Student: The target is an N-deoxyribosyltransferase from unclassified Caudoviricetes, with this sequence: MKIYISGKIAGDPDYKGKFARAAAQLERLGATVINPATAPEGLAKLDYMRICFAEMEAVDYVVFLPDWAESAGAKLERAWCDYVGVPTADWDAFRVDMLLRKSHGCTFRELLALEHPNAVDETCIGGCFGCPNTYGYEPKNKPCPHEHVHQREVKEVLCAACWDRIVPGSEALHNE

The starting binder is: QEESFIEVLMEDFSPDFIIAILYMIYSRLRNRAKRSKNSSRADRILRRFLKDLESVVEYLARQ

The two are predicted to dock like this:
Amino acid sequence: MKIYISGKIAGDPDYKGKFARAAAQLERLGATVINPATAPEGLAKLDYMRICFAEMEAVDYVVFLPDWAESAGAKLERAWCDYVGVPTADWDAFRVDMLLRKSHGCTFRELLALEHPNAVDETCIGGCFGCPNTYGYEPKNKPCPHEHVHQREVKEVLCAACWDRIVPGSEALHNE
Amino acid sequence: QEESFIEVLMEDFSPDFIIAILYMIYSRLRNRAKRSKNSSRADRILRRFLKDLESVVEYLARQ
């Protein structure tokens, strides 16, 4: 799961600490985090925006710190995500949702919907892009039991059933 | 409190910055539509953007 953090930078004397603590918490949830507070100083404002827009297109979520509405840049980033369909979440709600969903048994499809919402796509065979091993949910050295199936209608049913399997030990993630 | 992207852009940023962002956005949306094989969503977003440009052009003309 890839996450970009958005929030107030200008006018916050501890913005680097704030973003670093948020990044660390998301990394403990298993996310790869893009932290904009680590960007080099001295770039033009437009160059920061070019970089940030490219980064936001590459992530599964943009997570907004509680102070985001105090920042013109963060407000623009949120409005942009809504305009183009990049998934967004509020900081507190996101952490609660991740903990709750990981504490109950879930299917691979439900885990994918949580961690990579744009990868749930009904135009894909099985209703999801790729396979569970594409996202590290299963080892890549496990051969696909459906690799010899070439009929689209049959493969759709088998791949959908593959995604609808219960994630092994999904309740164990809660106990760590 | 969801302001539209165009509303945020017009209210919070200077005319020169708005123009620069519009060029960047158009380039990104066009390239996304080209990369996305037969994606109606990417085409819909690009069409919405082109329609919204009329409001931004009118705003900039008054500056």
């Amino acid at each position: 799961m890839k996450i970009y953090i958005s929030g107030k930078i200008a006018g916050d004397p501890d913005y680097k600490g704030k973003f670093a603590r948020a990044a660390a918490q998301l990394e403990r949830l298993g996310a790869t985090v893009i932290n904009p507070a680590t960007a080099p100083e001295g770039l033009a404002k437009l160059d920061y925006m070019r970089i940030c827009f490219a980064e936001m297109e590459a992530v599964d979520y943009v997570v907004f710190l509680p102070d985001w509405a105090e920042s013109a840049g963060a407000k623009l980033e949120r409005a942009w995500c809504d305009y183009v369909g990049v998934p967004t979440a509020d900081w507190d709600a996101f952490r609660v949702d991740m903990l709750l969903r990981k504490s109950h048994g879930c299917t691979f499809r439900e885990l994918l919907a949580l961690e990579h919402p744009n990868a749930v796509d009904e135009t894909c065979i099985g209703g999801c892009f790729g396979c569970p091993n594409t996202y590290g949910y299963e080892p890549k050295n496990k051969p696909c039991p459906h690799e010899h199936v070439h009929q689209r209608e049959v493969k759709e049913v088998l791949c959908a059933a593959c995604w609808d399997r219960i994630v092994p030990g999904s309740e164990a993630l809660h106990n760590e | 409190q969801e302001e539209s992207f165009i509303e945020v852009l017009m209210e919070d940023f200077s005319p020169d910055f708005i123009i620069a962002i519009l060029y960047m956005i158009y380039s990104r949306l066009r390239n996304r539509a080209k990369r996305s094989k037969n994606s109606s969503r990417a085409d819909r977003i690009l069409r919405r953007f082109l329609k919204d440009l009329e409001s931004v052009v009118e705003y900039l003309a008054r500056q």

All structures and binding outcomes here are computed, not measured.

Is the interaction likely to be reinforced by changing binder E to I at position 3, V to N at 8 and R to H at 48?

Tutor: No, likely undermined. Neither this mutant nor the start has a reliable pose, so contacts cannot say why. The start remains the reference, our best design so far.

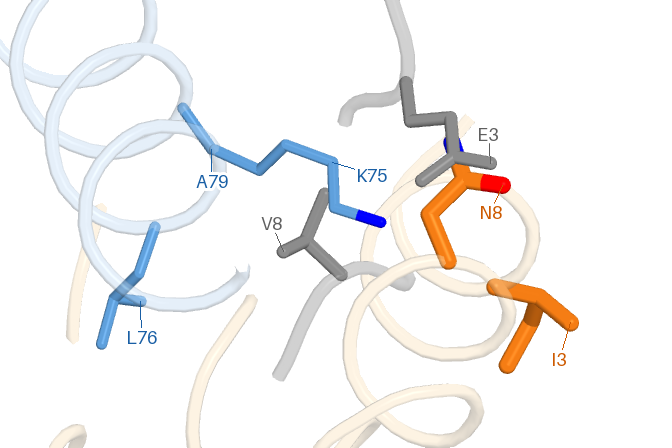
V to N at position 8 and E to I at 3, with old side chains gray, new ones orange, and target K75, L76 and A79 blue. Throughout, dashed lines are the polar contacts of just the one model drawn; the text counts only contacts that most of the models share.

Student: True or false: E to N at position 2 with F to L at 5 would boost affinity.

Tutor: True, predicted affinity rises greatly, and a credible pose appears. Binder L5 rests against target A79 and Y83, while N2 only grazes target W68, R78 and D82. Leucine may fit better than the bulkier ring, though the mutations are not separated. This becomes the reference.

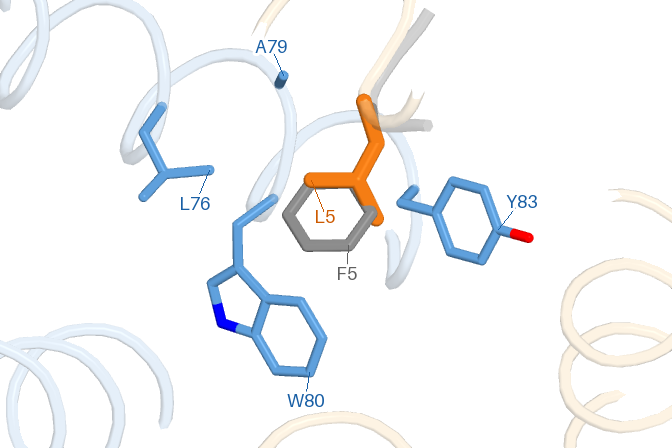
F to L at position 5, with target L76, A79, W80 and Y83.

Student: Should I order V to Y at position 8, F to E at 17 and R to H at 41? Is it better or worse?

Tutor: Worse in the prediction, with no dependable pose. In the reference, V8 sits against target K75 and L76, F17 meets target K45, and R41 hydrogen-bonds to the target's V84 backbone. Any of the mutations could be responsible, and none is kept.

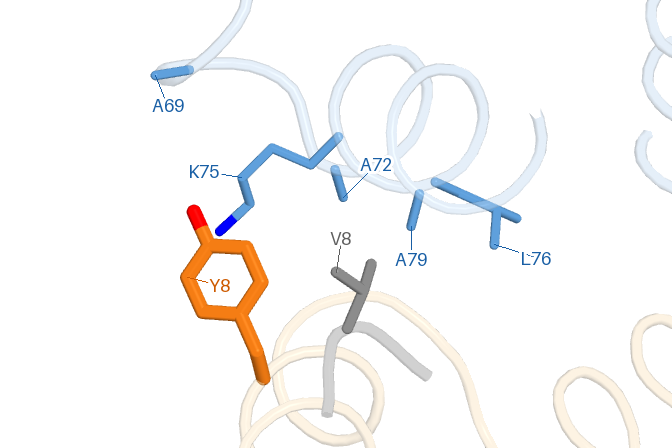
V to Y at position 8, laid onto the earlier pose, with target A69, A72, K75, L76 and A79.

Student: What does F to M at position 17 do to binding?

Tutor: Improvement, as modelled. M17 keeps the contact with target K45 and adds target M49, which binder F13 and M24 now reach too. Flexible methionine probably lets this nonpolar cluster settle together. It joins the reference.

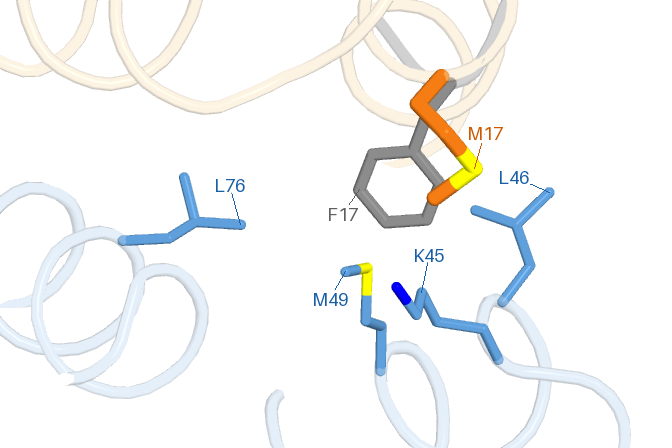
F to M at position 17, with target K45, L46, M49 and L76.

Student: If we swap in I to L at position 25 and R to I at 32, does the binder hold on differently?

Tutor: Yes, it is predicted to hold better. L25, in the second helix, adds target F53 to its contact with W80. I32 gives up arginine's hydrogen bond to the target's V84 backbone but lies against V84 and E57. Binder L5 and F49 gain target W80 as R28 leaves it, and R48 gains a backbone hydrogen bond with target Y83. Better nonpolar packing is a plausible cause, and both mutations carry forward.

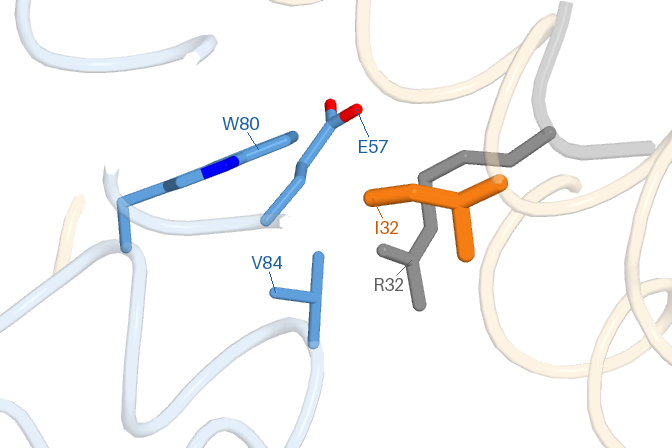
R to I at position 32, with target E57, W80 and V84.

Student: Would R to K at position 48 reinforce the interaction?

Tutor: No, it is likely undermined badly. R48, in the third helix, lies against target Y83 and has that backbone hydrogen bond, whereas lysine hardly reaches it. Binder L5 also loses target W80 and Y83, and E3 its salt bridge to target K75. The charge is unchanged, so arginine's length and flat tip seem to matter. We keep R48.

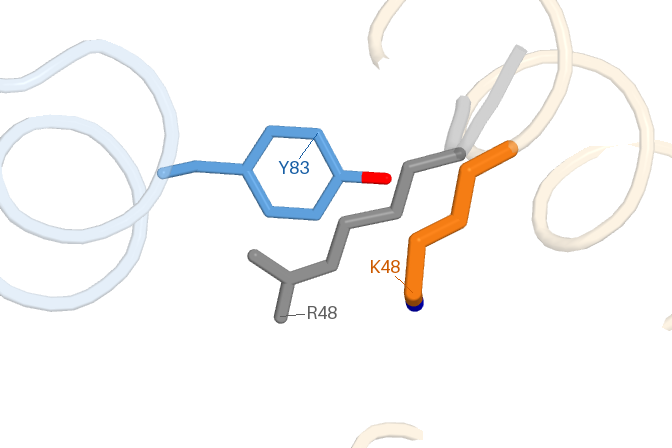
R to K at position 48, with target Y83.

Student: True or false: E to W at position 3 with L to A at 5 would raise affinity.

Tutor: False; computed affinity falls sharply. W3 gives up the salt bridge to target K75 and finds no stable partner. Where L5 nestled against target A79, W80 and Y83, alanine just brushes L76 and A79, probably leaving a gap. Binder M17, R41 and R48 lose interactions too. Neither mutation stays.

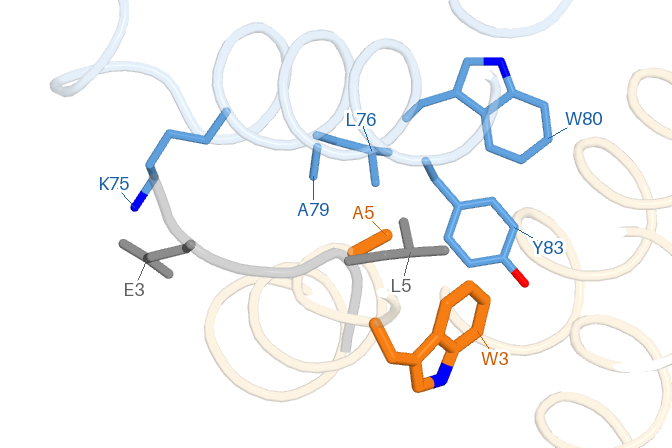
L to A at position 5 and E to W at 3, with target K75, L76, A79, W80 and Y83.

Student: I'm considering F to A at position 13. Is it better or worse than the reference?

Tutor: Far worse by prediction, with no trustworthy pose. From the loop after the first helix, F13 contacts target M49, A72 and L76. A methyl group cannot span that patch, which suggests the ring is an anchor. F13 stays.

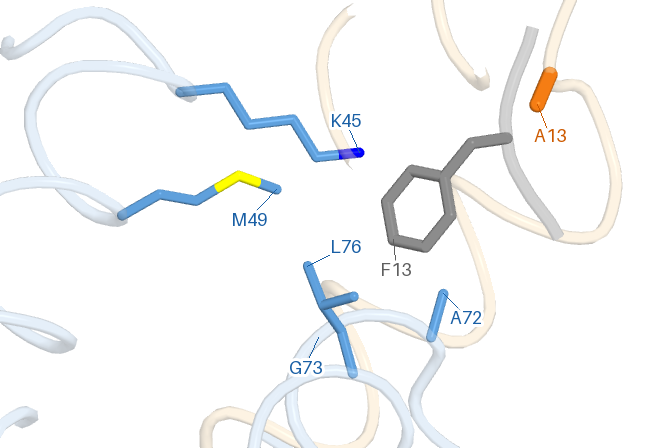
F to A at position 13, laid onto the earlier pose, with target K45, M49, A72, G73 and L76.

Student: What is the verdict on F to H at position 13 with I to V at 45?

Tutor: Decline, computationally. H13 only skims target K45, M49 and L76, so a smaller, more polar ring seems a poor substitute. V45 meets target Y83 as isoleucine did, though it may share the blame. A new hydrogen bond from binder N2 to target D82 does not compensate, and the reference stands.

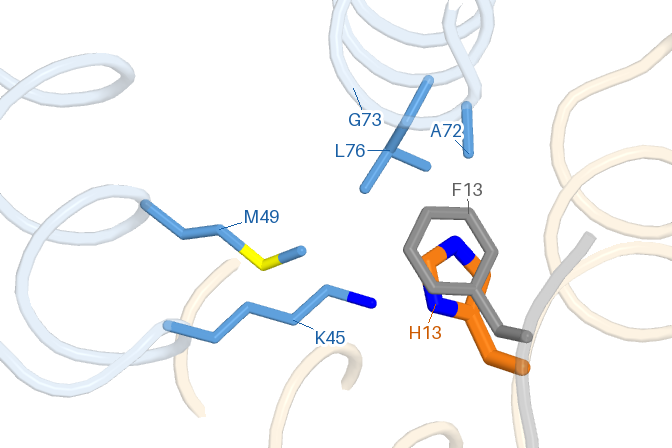
F to H at position 13, with target K45, M49, A72, G73 and L76.

Student: Does the hold change with S to D at position 4 and F to N at 49?

Tutor: Yes, the modelled hold weakens. Either residue at binder position 4 scarcely meets target A79. N49 adds a hydrogen bond to target Y83 but loses target W80, and binder R48 loses its backbone bond to Y83. The polar contact may not repay the lost aromatic packing. Both mutations are dropped.

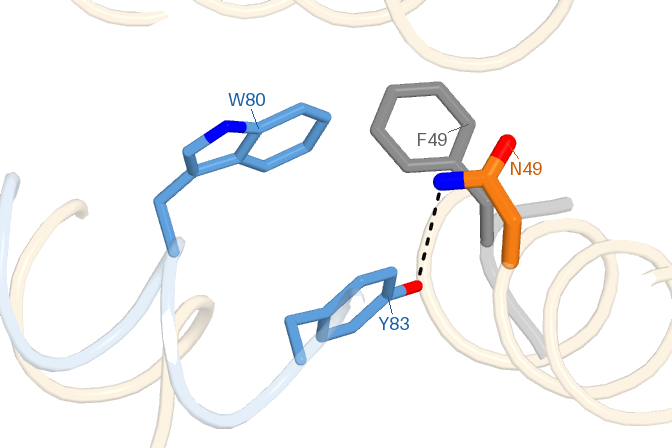
F to N at position 49, with target W80 and Y83.

Student: Is the interaction reinforced by E to Y at position 3, L to A at 5 and R to E at 48?

Tutor: No, likely undermined severely, and no convincing pose remains. This replaces the binder's salt-bridge partner for target K75 and two side chains that lean on target Y83. Their separate costs are unknown, and the reference is unchanged.

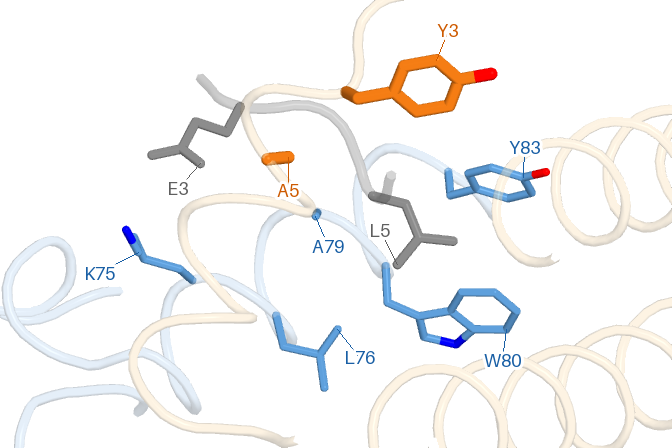
L to A at position 5 and E to Y at 3, laid onto the earlier pose, with target K75, L76, A79, W80 and Y83.

Student: True or false: F to I at position 49 would boost affinity.

Tutor: False; expected affinity drops steeply. I49 retains its packing and backbone bond with target Y83 but misses target W80, and binder I45 slips off Y83. Binder R28 returns to W80 without rescuing the mutant. Being nonpolar is apparently not enough without the right reach and shape. We keep F49.

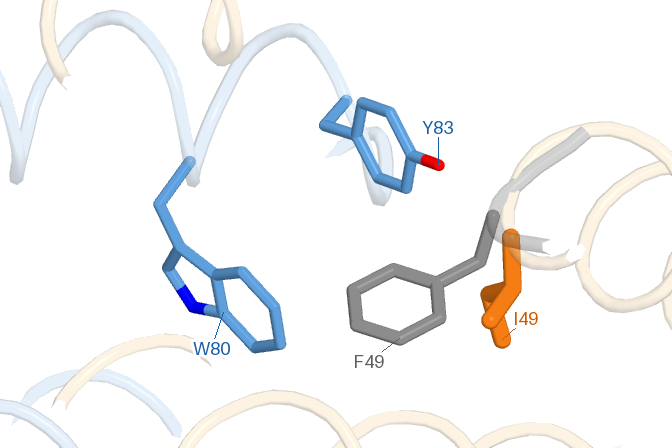
F to I at position 49, with target W80 and Y83.

Student: Would an order for I to Y at position 21, L to I at 25 and I to F at 32 get me a better or worse binder?

Tutor: Much worse, the prediction says, and the pose becomes uncertain. In the reference, I21 meets target M49 and L76, L25 meets F53 and W80, and I32 meets E57 and V84. The new rings may crowd this face, and position 25 reverts to its earlier residue, but no single cause is isolated. None carries forward.

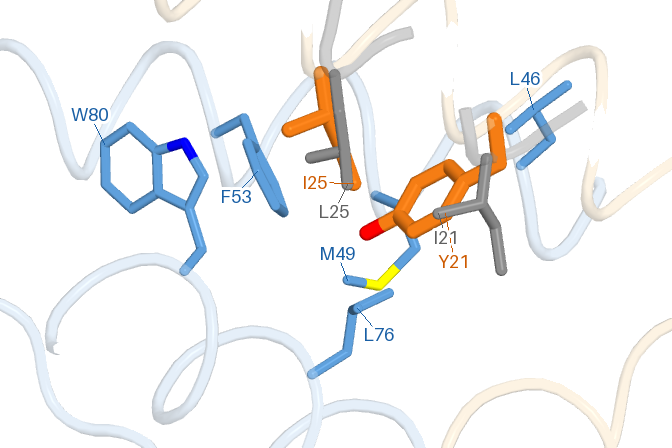
I to Y at position 21 and L to I at 25, with target L46, M49, F53, L76 and W80.

Student: Describe the effect of Q to S at position 1.

Tutor: None, or nearly so, in the model. Neither residue at the binder's tip makes lasting contact with the target. The reference keeps Q1.

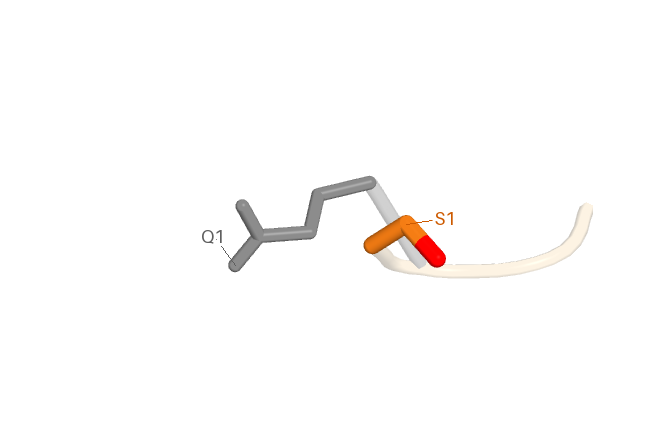
Q to S at position 1, with no target residue close enough to draw.

Student: If we swap in E to P at position 3, D to N at 12 and S to G at 27, is the hold any different?

Tutor: Yes, it is expected to hold better. P3 loses the salt bridge to target K75 and only brushes A79. N12 still rests on target A72 and trades its own K75 salt bridge for a hydrogen bond. Position 27 has no consistent target contact either way, while binder V8 gains target A79. The contacts do not clearly explain the gain, but those salt bridges appear dispensable. This becomes the reference.

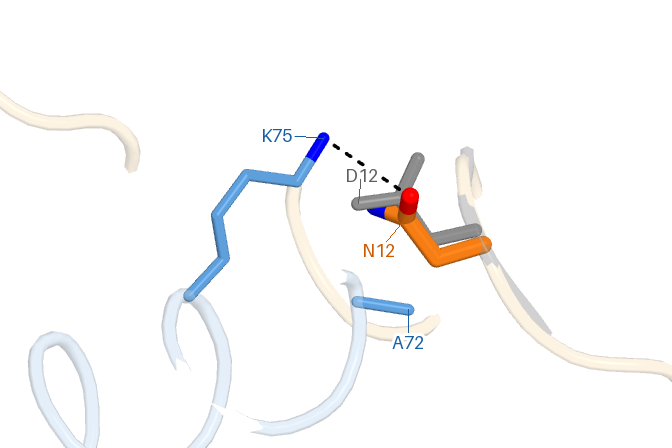
D to N at position 12, with target A72 and K75.

Student: Are I to N at position 32 and F to L at 49 likely to reinforce the interaction?

Tutor: No, likely to undermine it. N32 replaces packing against target E57 with a hydrogen bond, and binder R35 loses its salt bridge to E57. L49 preserves phenylalanine's contacts with target W80 and Y83, although it may fill the space less well. Either could contribute, and neither is kept.

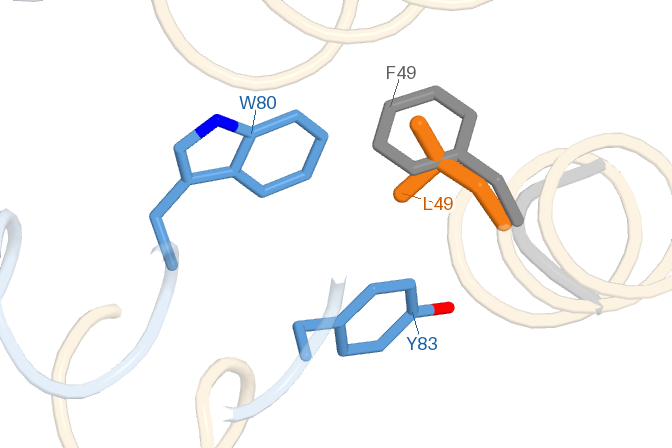
F to L at position 49, with the old binder laid onto the new pose, beside target W80 and Y83.

Student: Which design is best overall?

Tutor: The reference carrying N2, P3, L5, N12, M17, L25, G27 and I32. It has a confident interface and is predicted to bind far better than the start: QNPSLIEVLMENFSPDMIIAILYMLYGRLRNIAKRSKNSSRADRILRRFLKDLESVVEYLARQ

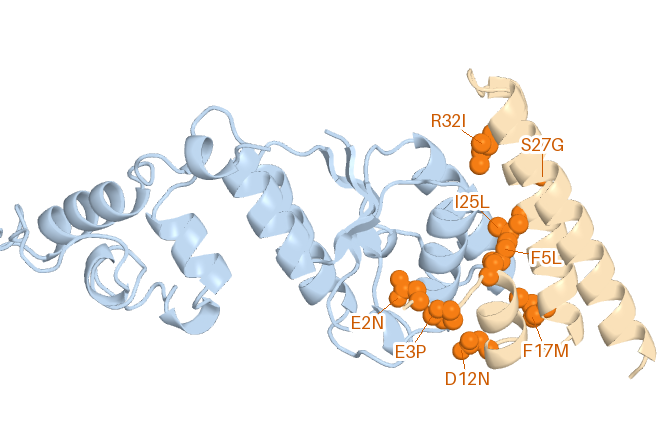
The final complex, with the target pale blue, the binder pale orange and side chains that differ from the start as orange spheres.

Student: What does this target want from a binder?

Tutor: The predictions favor well-fitted nonpolar side chains across its helices. Around target M49 and L76, that means phenylalanine at binder position 13 and flexible methionine at 17, supported by I21 and M24. Around target W80 and Y83, they favor leucine at 5, phenylalanine at 49 and arginine at 48, with L25 linking target W80 to F53. Beside target E57, binder I32 supplies packing while R28 and R35 form salt bridges. Target K75 seems content with a neutral hydrogen-bonding partner, binder N12.

The clearest things to avoid, each tested alone, are alanine at binder position 13, lysine at 48 and isoleucine at 49. Combined mutants also caution against shrinking L5, crowding positions 21 and 32 with rings, or trading nonpolar packing for a hydrogen bond.